User: The target is the mite group 2 allergen Der f 2: DQVDVKDCANNEIKKVMVDGCHGSDPCIIHRGKPFTLEALFDANQNTKTAKIEIKASLDGLEIDVPGIDTNACHFMKCPLVKGQQYDIKYTWNVPKIAPKSENVVVTVKLIGDNGVLACAIATHGKIRD

The starting nanobody, numbered sequentially, is: EVQLVESGGGVVQPGGSLRLSCAASGFTSSILWDYWYRQAAGIERELIAYISSDGSPSYVDSVKGRFTISRDNSENTMYLQMNSLRAEDTGLYYCARLEQFYDEGSPIPEYYDHWGQGTLVTVSS

Backbone model:
Amino acid sequence: DQVDVKDCANNEIKKVMVDGCHGSDPCIIHRGKPFTLEALFDANQNTKTAKIEIKASLDGLEIDVPGIDTNACHFMKCPLVKGQQYDIKYTWNVPKIAPKSENVVVTVKLIGDNGVLACAIATHGKIRD
Amino acid sequence: EVQLVESGGGVVQPGGSLRLSCAASGFTSSILWDYWYRQAAGIERELIAYISSDGSPSYVDSVKGRFTISRDNSENTMYLQMNSLRAEDTGLYYCARLEQFYDEGSPIPEYYDHWGQGTLVTVSS
Repeated sequence: DQVDVKDCANNEIKKVMVDGCHGSDPCIIHRGKPFTLEALFDANQNTKTAKIEIKASLDGLEIDVPGIDTNACHFMKCPLVKGQQYDIKYTWNVPKIAPKSENVVVTVKLIGDNGVLACAIATHGKIRD
Repeated sequence: EVQLVESGGGVVQPGGSLRLSCAASGFTSSILWDYWYRQAAGIERELIAYISSDGSPSYVDSVKGRFTISRDNSENTMYLQMNSLRAEDTGLYYCARLEQFYDEGSPIPEYYDHWGQGTLVTVSS
């Protein structure tokens, strides 16, 4: 369902959806299983490219998120046209090695040819079995 | 065929030092994350340090400034230098590796996690 995120750009993101999660309720990320996120956003620029940048913090420790395909154009039709709305759906296979955490903060940016396309901070995630 | 083997554990007094080694063999990918976890009795494994695929190290707060993780690709070995050891550092120390690769023609990355058998560190007076 729709989940609450904090905008870190100019409100380009209109909706973020995660199956099994709702609003500001805890959102469980299960180790060793897929985790699927869908987002709707309005393009703020014409761009031929779109890159995903992810930063994660687990209980205050910044960590890399492995296994991310950073080319967002694999998941939506590029080029993007300013003013149009786009839907991106991404599935991440959560490593079994991932540390458990009750305080997961994730910042996701999309970067186009002319700067930040969208930015969101998710603060309700928990990594469990 | 892939294997991680820890060594270097032992008994040490508080304030002492140990250097753990993790010998790696059989891996074919160059996209690797290397980790040290530890497990105290009755507790689940906890991450303590890792090296990202670009070689950058990171540490949990409880070991920052005391432990140093490093990797020597020419020897296929990862290390954990542990200084200023405390009683709460006692536990079974595991190295782990995440191996990432792409199937031919696929843009979607795949990865596998691998674990060693563990080496025991006991800090006691």

Expert: Every structure and binding effect described here is computed, not measured.

User: What does Y111N do in the binder's CDR3?

Expert: It outperforms the start in silico and becomes the baseline. Tyrosine lies against target G67 and N93 through P95. Asparagine keeps the P95 contact and the hydrogen bond to the N93 backbone, while binder P107 settles onto target G67, I68 and D69. The smaller residue may let the loop seat better.

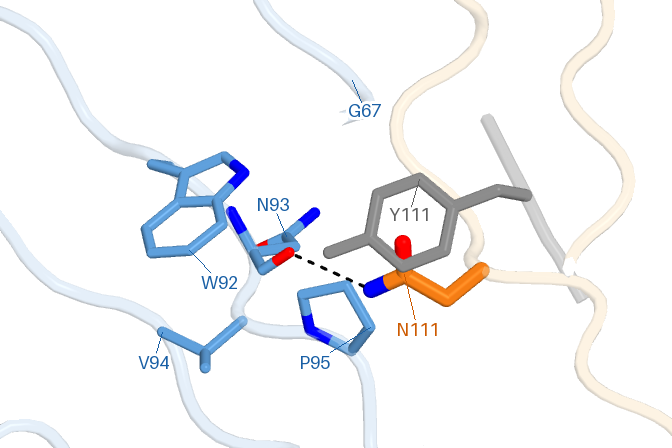
Y111N near target G67 and W92 through P95, with the old side chain gray, the new orange and target residues blue. Here and below, any dashes link polar atoms that lie close in one sampled model; the description keeps to bonds found in a majority of the models.

User: And P107Q, in the same loop?

Expert: This design ranks lower. Glutamine trades proline's contacts with target G67 through D69 for H74, and binder N111 loses its hold on target N93 and P95, suggesting that the loop shifts.

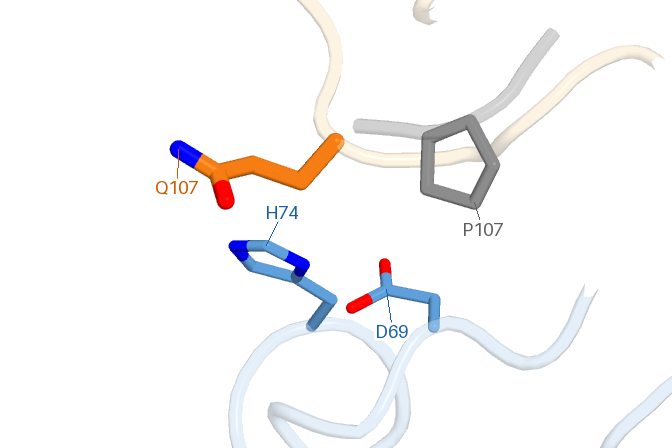
P107Q near target D69 and H74, with the old binder overlaid on the new pose.

User: What about L98Y with P107K?

Expert: The ranking is about the same, so the baseline stays. Binder Y98 keeps target P66 and P95 and exchanges I97 for G67, while the lysine moves to target F75. Hydrogen bonds to target N93 disappear, perhaps offset by one from binder D113 to the target's K96 backbone.

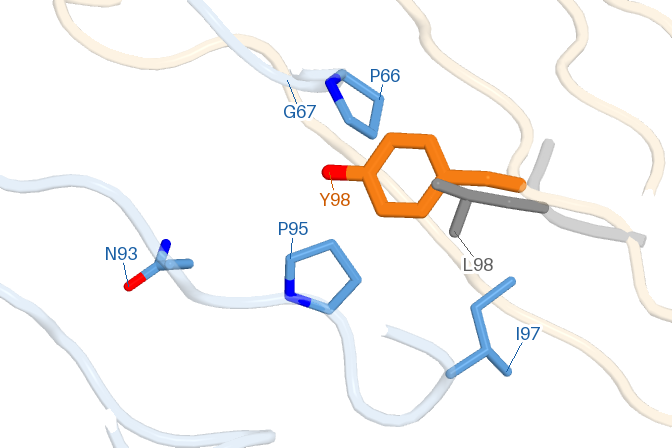
L98Y near target P66, G67, P95 and I97.

User: How do S53R, S106R and P107F fare?

Expert: Predicted binding is essentially unchanged, and none is kept. Phenylalanine covers target G67 through D69 as proline does. Binder R106 gives up serine's hydrogen bonds to target D69 and H74, and position 53 only grazes target D64 either way.

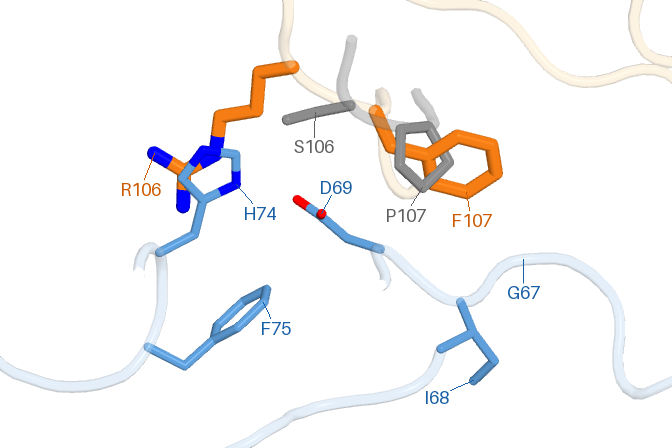
P107F and S106R near target G67, I68, D69 and H74.

User: What happens with P109D?

Expert: It is computed to be neutral, and proline stays. This position hydrogen-bonds to target N93 through its backbone, which may explain why the side chain matters little.

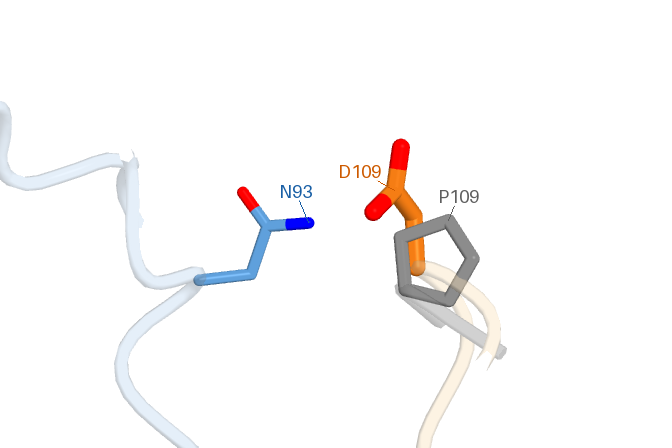
P109D beside target N93.

User: And W33N in CDR1 with S52Y in CDR2?

Expert: The pair is predicted to diminish binding sharply. In the baseline, both residues touch target D64, and the tryptophan also hydrogen-bonds to it and covers P66. The mutant cannot be placed reliably, so contacts cannot show which mutation is responsible.

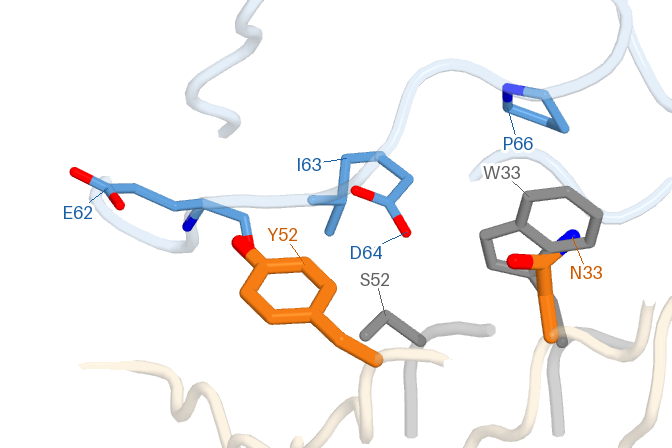
S52Y and W33N near target E62, I63, D64 and P66.

User: What do Q100I and D103Y do?

Expert: They are computed to be favorable, and both join the baseline. Glutamine's hydrogen bond to the target's G67 backbone gives way to isoleucine resting on P66, a nonpolar match for the proline ring. Binder D113 also gains a hydrogen bond to the target's K96 backbone. Position 103 makes no lasting contact, so isoleucine seems the likelier contributor.

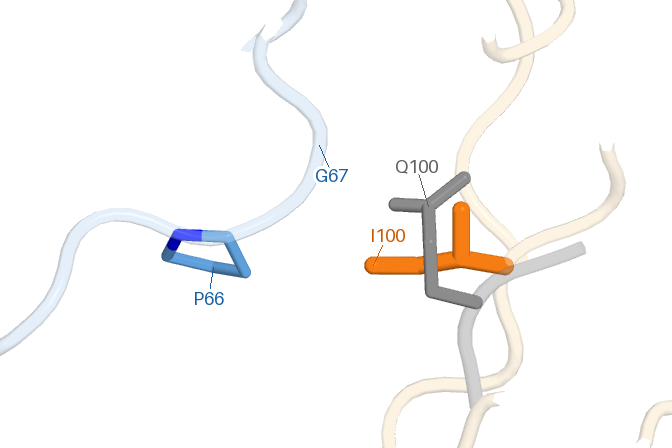
Q100I beside target P66 and G67.

User: How about I31D, S58K and N111V?

Expert: This design ranks higher and becomes the baseline. Binder K58 reaches the target's E62 backbone with a hydrogen bond that serine lacks. Valine gives up asparagine's hydrogen bonds but still sits against target N93 and P95, while position 31 stays off the interface. The individual effects cannot be separated.

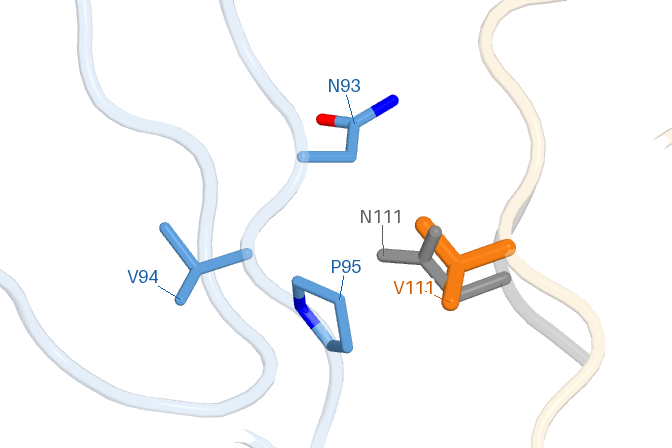
N111V near target N93, V94 and P95.

User: And I100E with V111Y?

Expert: It underperforms badly in silico. Glutamate hydrogen-bonds to the target's G67 backbone but loses isoleucine's packing on P66 and G67. Tyrosine adds hydrogen bonds to that same stretch of backbone, and binder P107 leaves target G67. Charge and bulk together may suit this patch poorly.

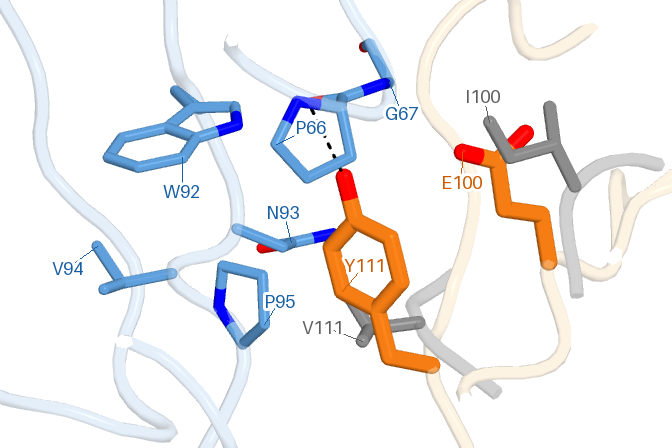
V111Y and I100E near target P66, G67, N93 and P95.

User: What about Y35L with V111A?

Expert: The combination is computed to be unfavorable. Leucine still meets target I97, but alanine appears too short to replace valine against target N93 and P95. Either mutation could contribute.

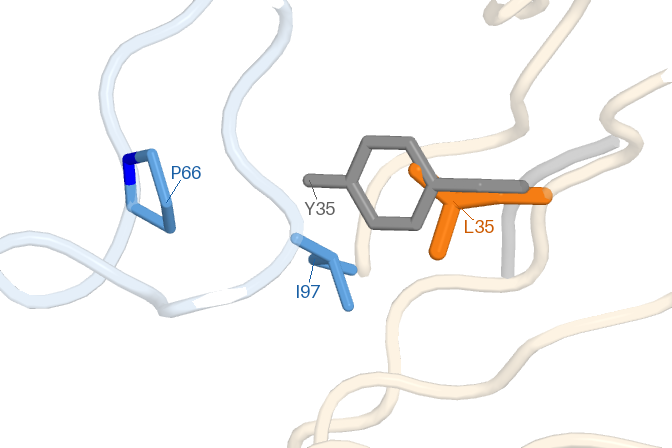
Y35L near target P66 and I97.

User: What does D113W do?

Expert: It ranks far lower. Aspartate nestles against target P95, K96 and I97, hydrogen-bonding to the backbone of K96 and I97. Tryptophan keeps only a contact with I97, apparently a poor exchange for a small hydrogen-bond acceptor.

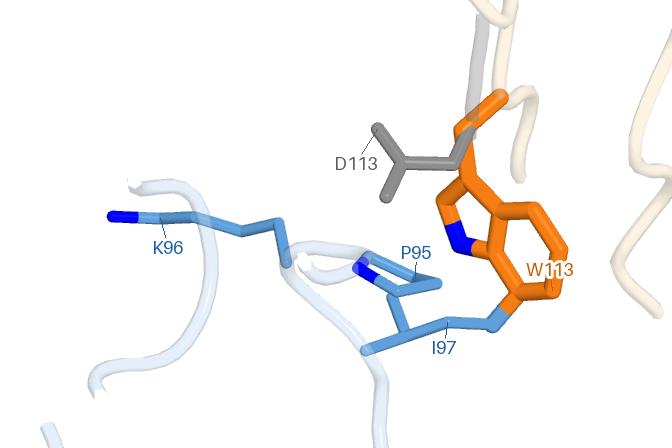
D113W near target P95, K96 and I97.

User: And I100Q alone?

Expert: It is predicted to diminish binding. Glutamine regains its hydrogen bond to the target's G67 backbone but loses isoleucine's fit against P66 and G67. With binder Y103 still present, this isolates a preference for isoleucine.

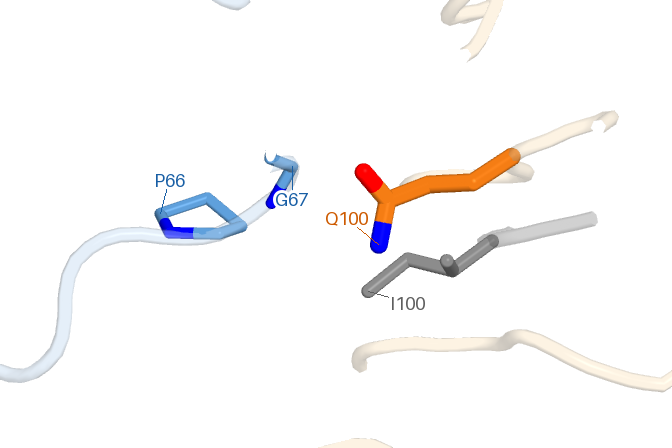
I100Q beside target P66 and G67.

User: How does I100T compare with the baseline?

Expert: It underperforms in silico. Threonine is branched like isoleucine, but shorter and more polar, and it loses target P66 and only brushes G67. Nonpolar reach seems to matter here.

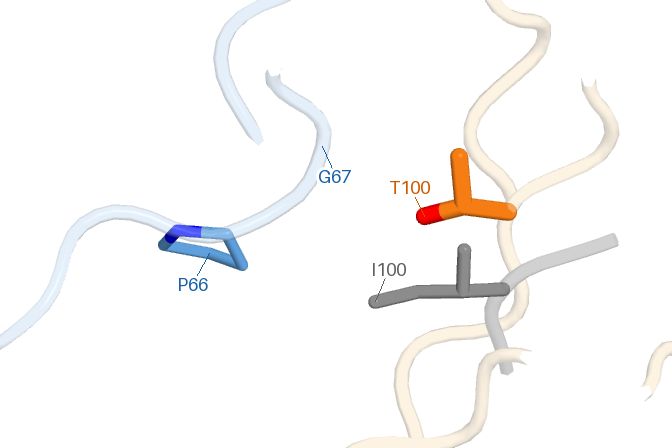
I100T beside target P66 and G67.

User: What about I100Q, E110Y and V111I together?

Expert: The design ranks lower. Binder I111 preserves valine's contacts with target N93 and P95, and position 110 loses only a glancing contact with N93. Glutamine again swaps packing for a hydrogen bond to target G67, which could be enough to explain the drop.

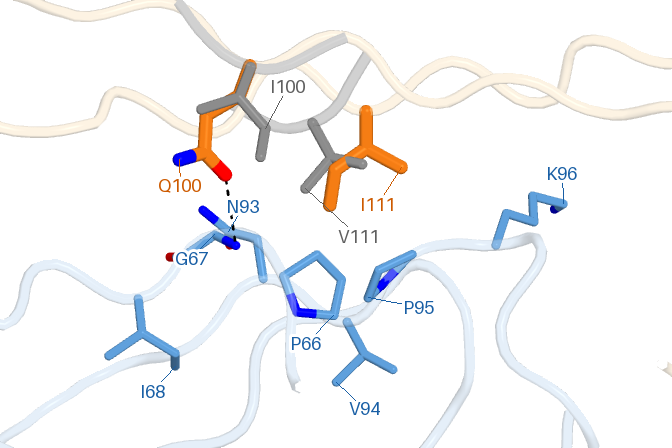
V111I and I100Q near target P66, G67, N93 and P95.

User: And Y35W, L98K and D113E?

Expert: They are computed to be strongly unfavorable. Tryptophan still touches target I97, lysine still touches P66, and glutamate keeps aspartate's hydrogen bonds. However, binder V111 loses target N93 and P95, and binder I100 loses target G67. Added bulk or a charge beside proline may unsettle CDR3, though no single mutation can be blamed.

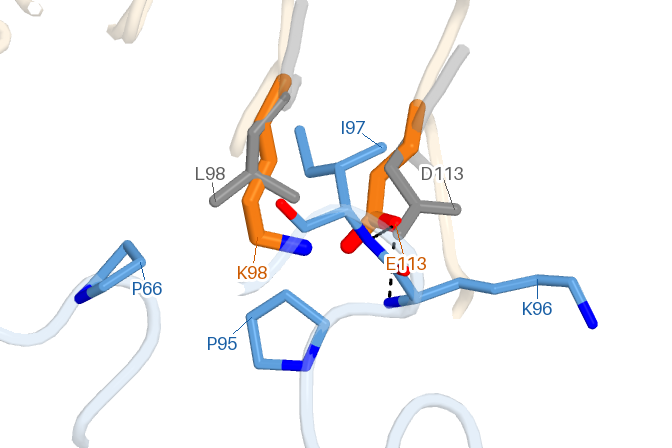
D113E and L98K near target P66, P95, K96 and I97.

User: How do Y50F, R97M and V111W fare?

Expert: Together they underperform in silico. Phenylalanine stays on target I63 but lacks the hydroxyl that hydrogen-bonds to D64. Tryptophan extends to target G67 and W92 while binder I100 loses G67, possibly through crowding. Binder position 97 remains peripheral.

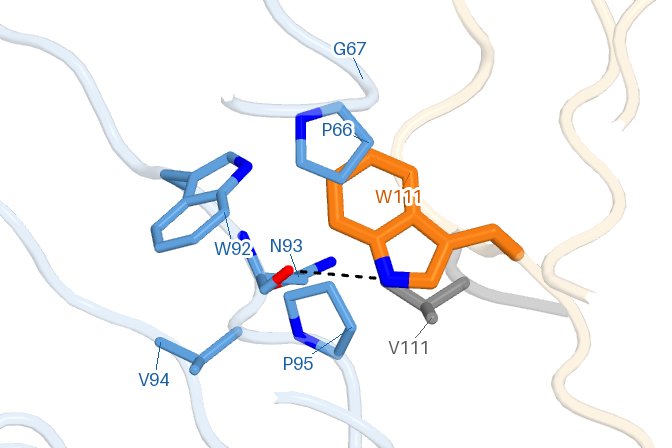
V111W near target G67, W92, N93 and P95.

User: What about W33Y, Y59D and A96G?

Expert: These mutations are predicted to diminish binding. Tyrosine retains tryptophan's contacts with target D64 and P66, and position 59 still only skims target L61. Glycine removes the methyl group resting on target I97, and binder Y50 loses its hydrogen bond to the target's D64 side chain. Either loss may matter.

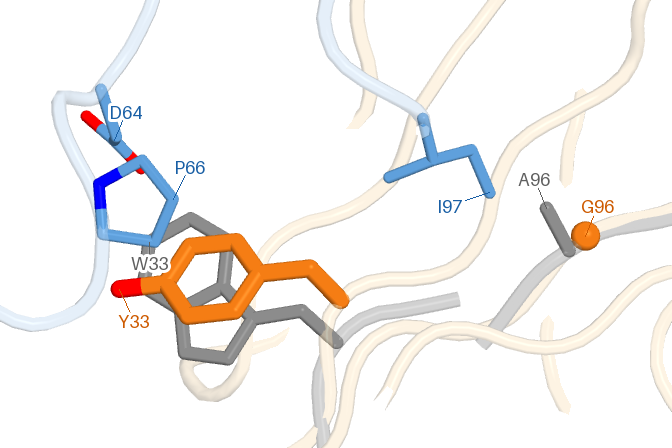
W33Y and A96G near target D64, P66 and I97.

User: And D113L?

Expert: It underperforms by a wide margin in silico. Leucine touches target K96 and I97 but cannot hydrogen-bond to their backbone. Since its shape is close to aspartate's, the missing polar group is the likely cause.

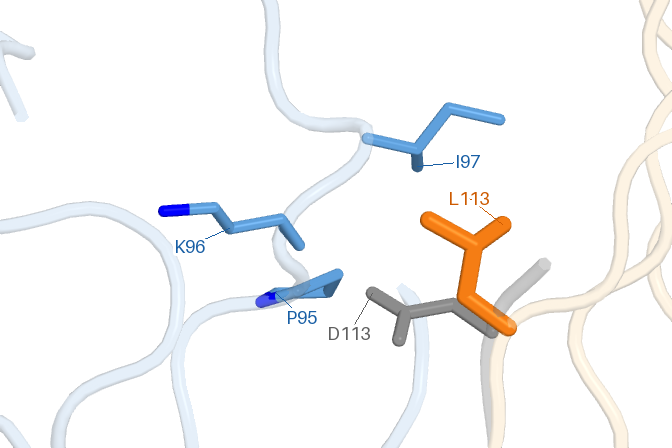
D113L near target P95, K96 and I97.

User: Which design ranks highest overall?

Expert: The baseline carrying I31D, S58K, Q100I, D103Y and Y111V ranks far above the start, with a confidently predicted interface: EVQLVESGGGVVQPGGSLRLSCAASGFTSSDLWDYWYRQAAGIERELIAYISSDGSPKYVDSVKGRFTISRDNSENTMYLQMNSLRAEDTGLYYCARLEIFYYEGSPIPEVYDHWGQGTLVTVSS

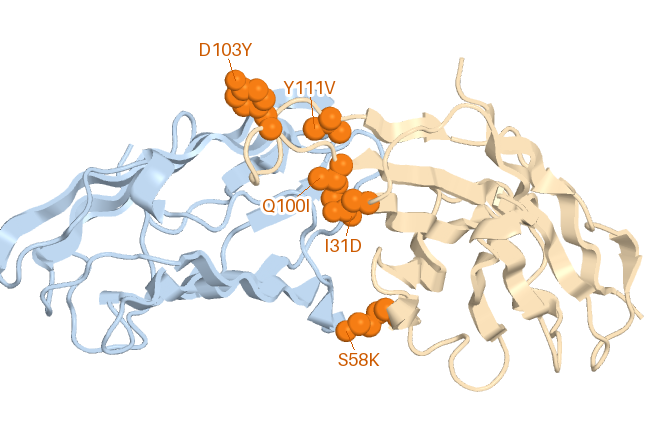
The final complex, with the target pale blue, the binder pale orange and side chains that differ from the start as orange spheres.

User: What does this target want from a binder?

Expert: The predictions favor nonpolar side chains against the target's loop residues P66, P95 and I97, combined with hydrogen bonds to the nearby backbone. The clearest preferences in the binder are aspartate at 113, bonding to target K96 and I97, and isoleucine at 100, against target P66 and G67. A compact residue such as valine appears to suit 111, and proline outranks glutamine at 107.

Other roles rest on modelled contacts or combined mutations. Binder W33 and L98 cover target P66, while binder Y50 and K58 hydrogen-bond to target D64 and E62, respectively. Binder Y35, Y37, A96 and W115 surround target I97, binder L47 meets target P99, and binder E44 forms a salt bridge with target K100.

The predictions disfavor hydrophobic replacements at 113 and polar ones at 100. Less certainly, they also argue against large aromatics at 111, lysine at 98, and pairing a small residue at 33 with a bulky one at 52.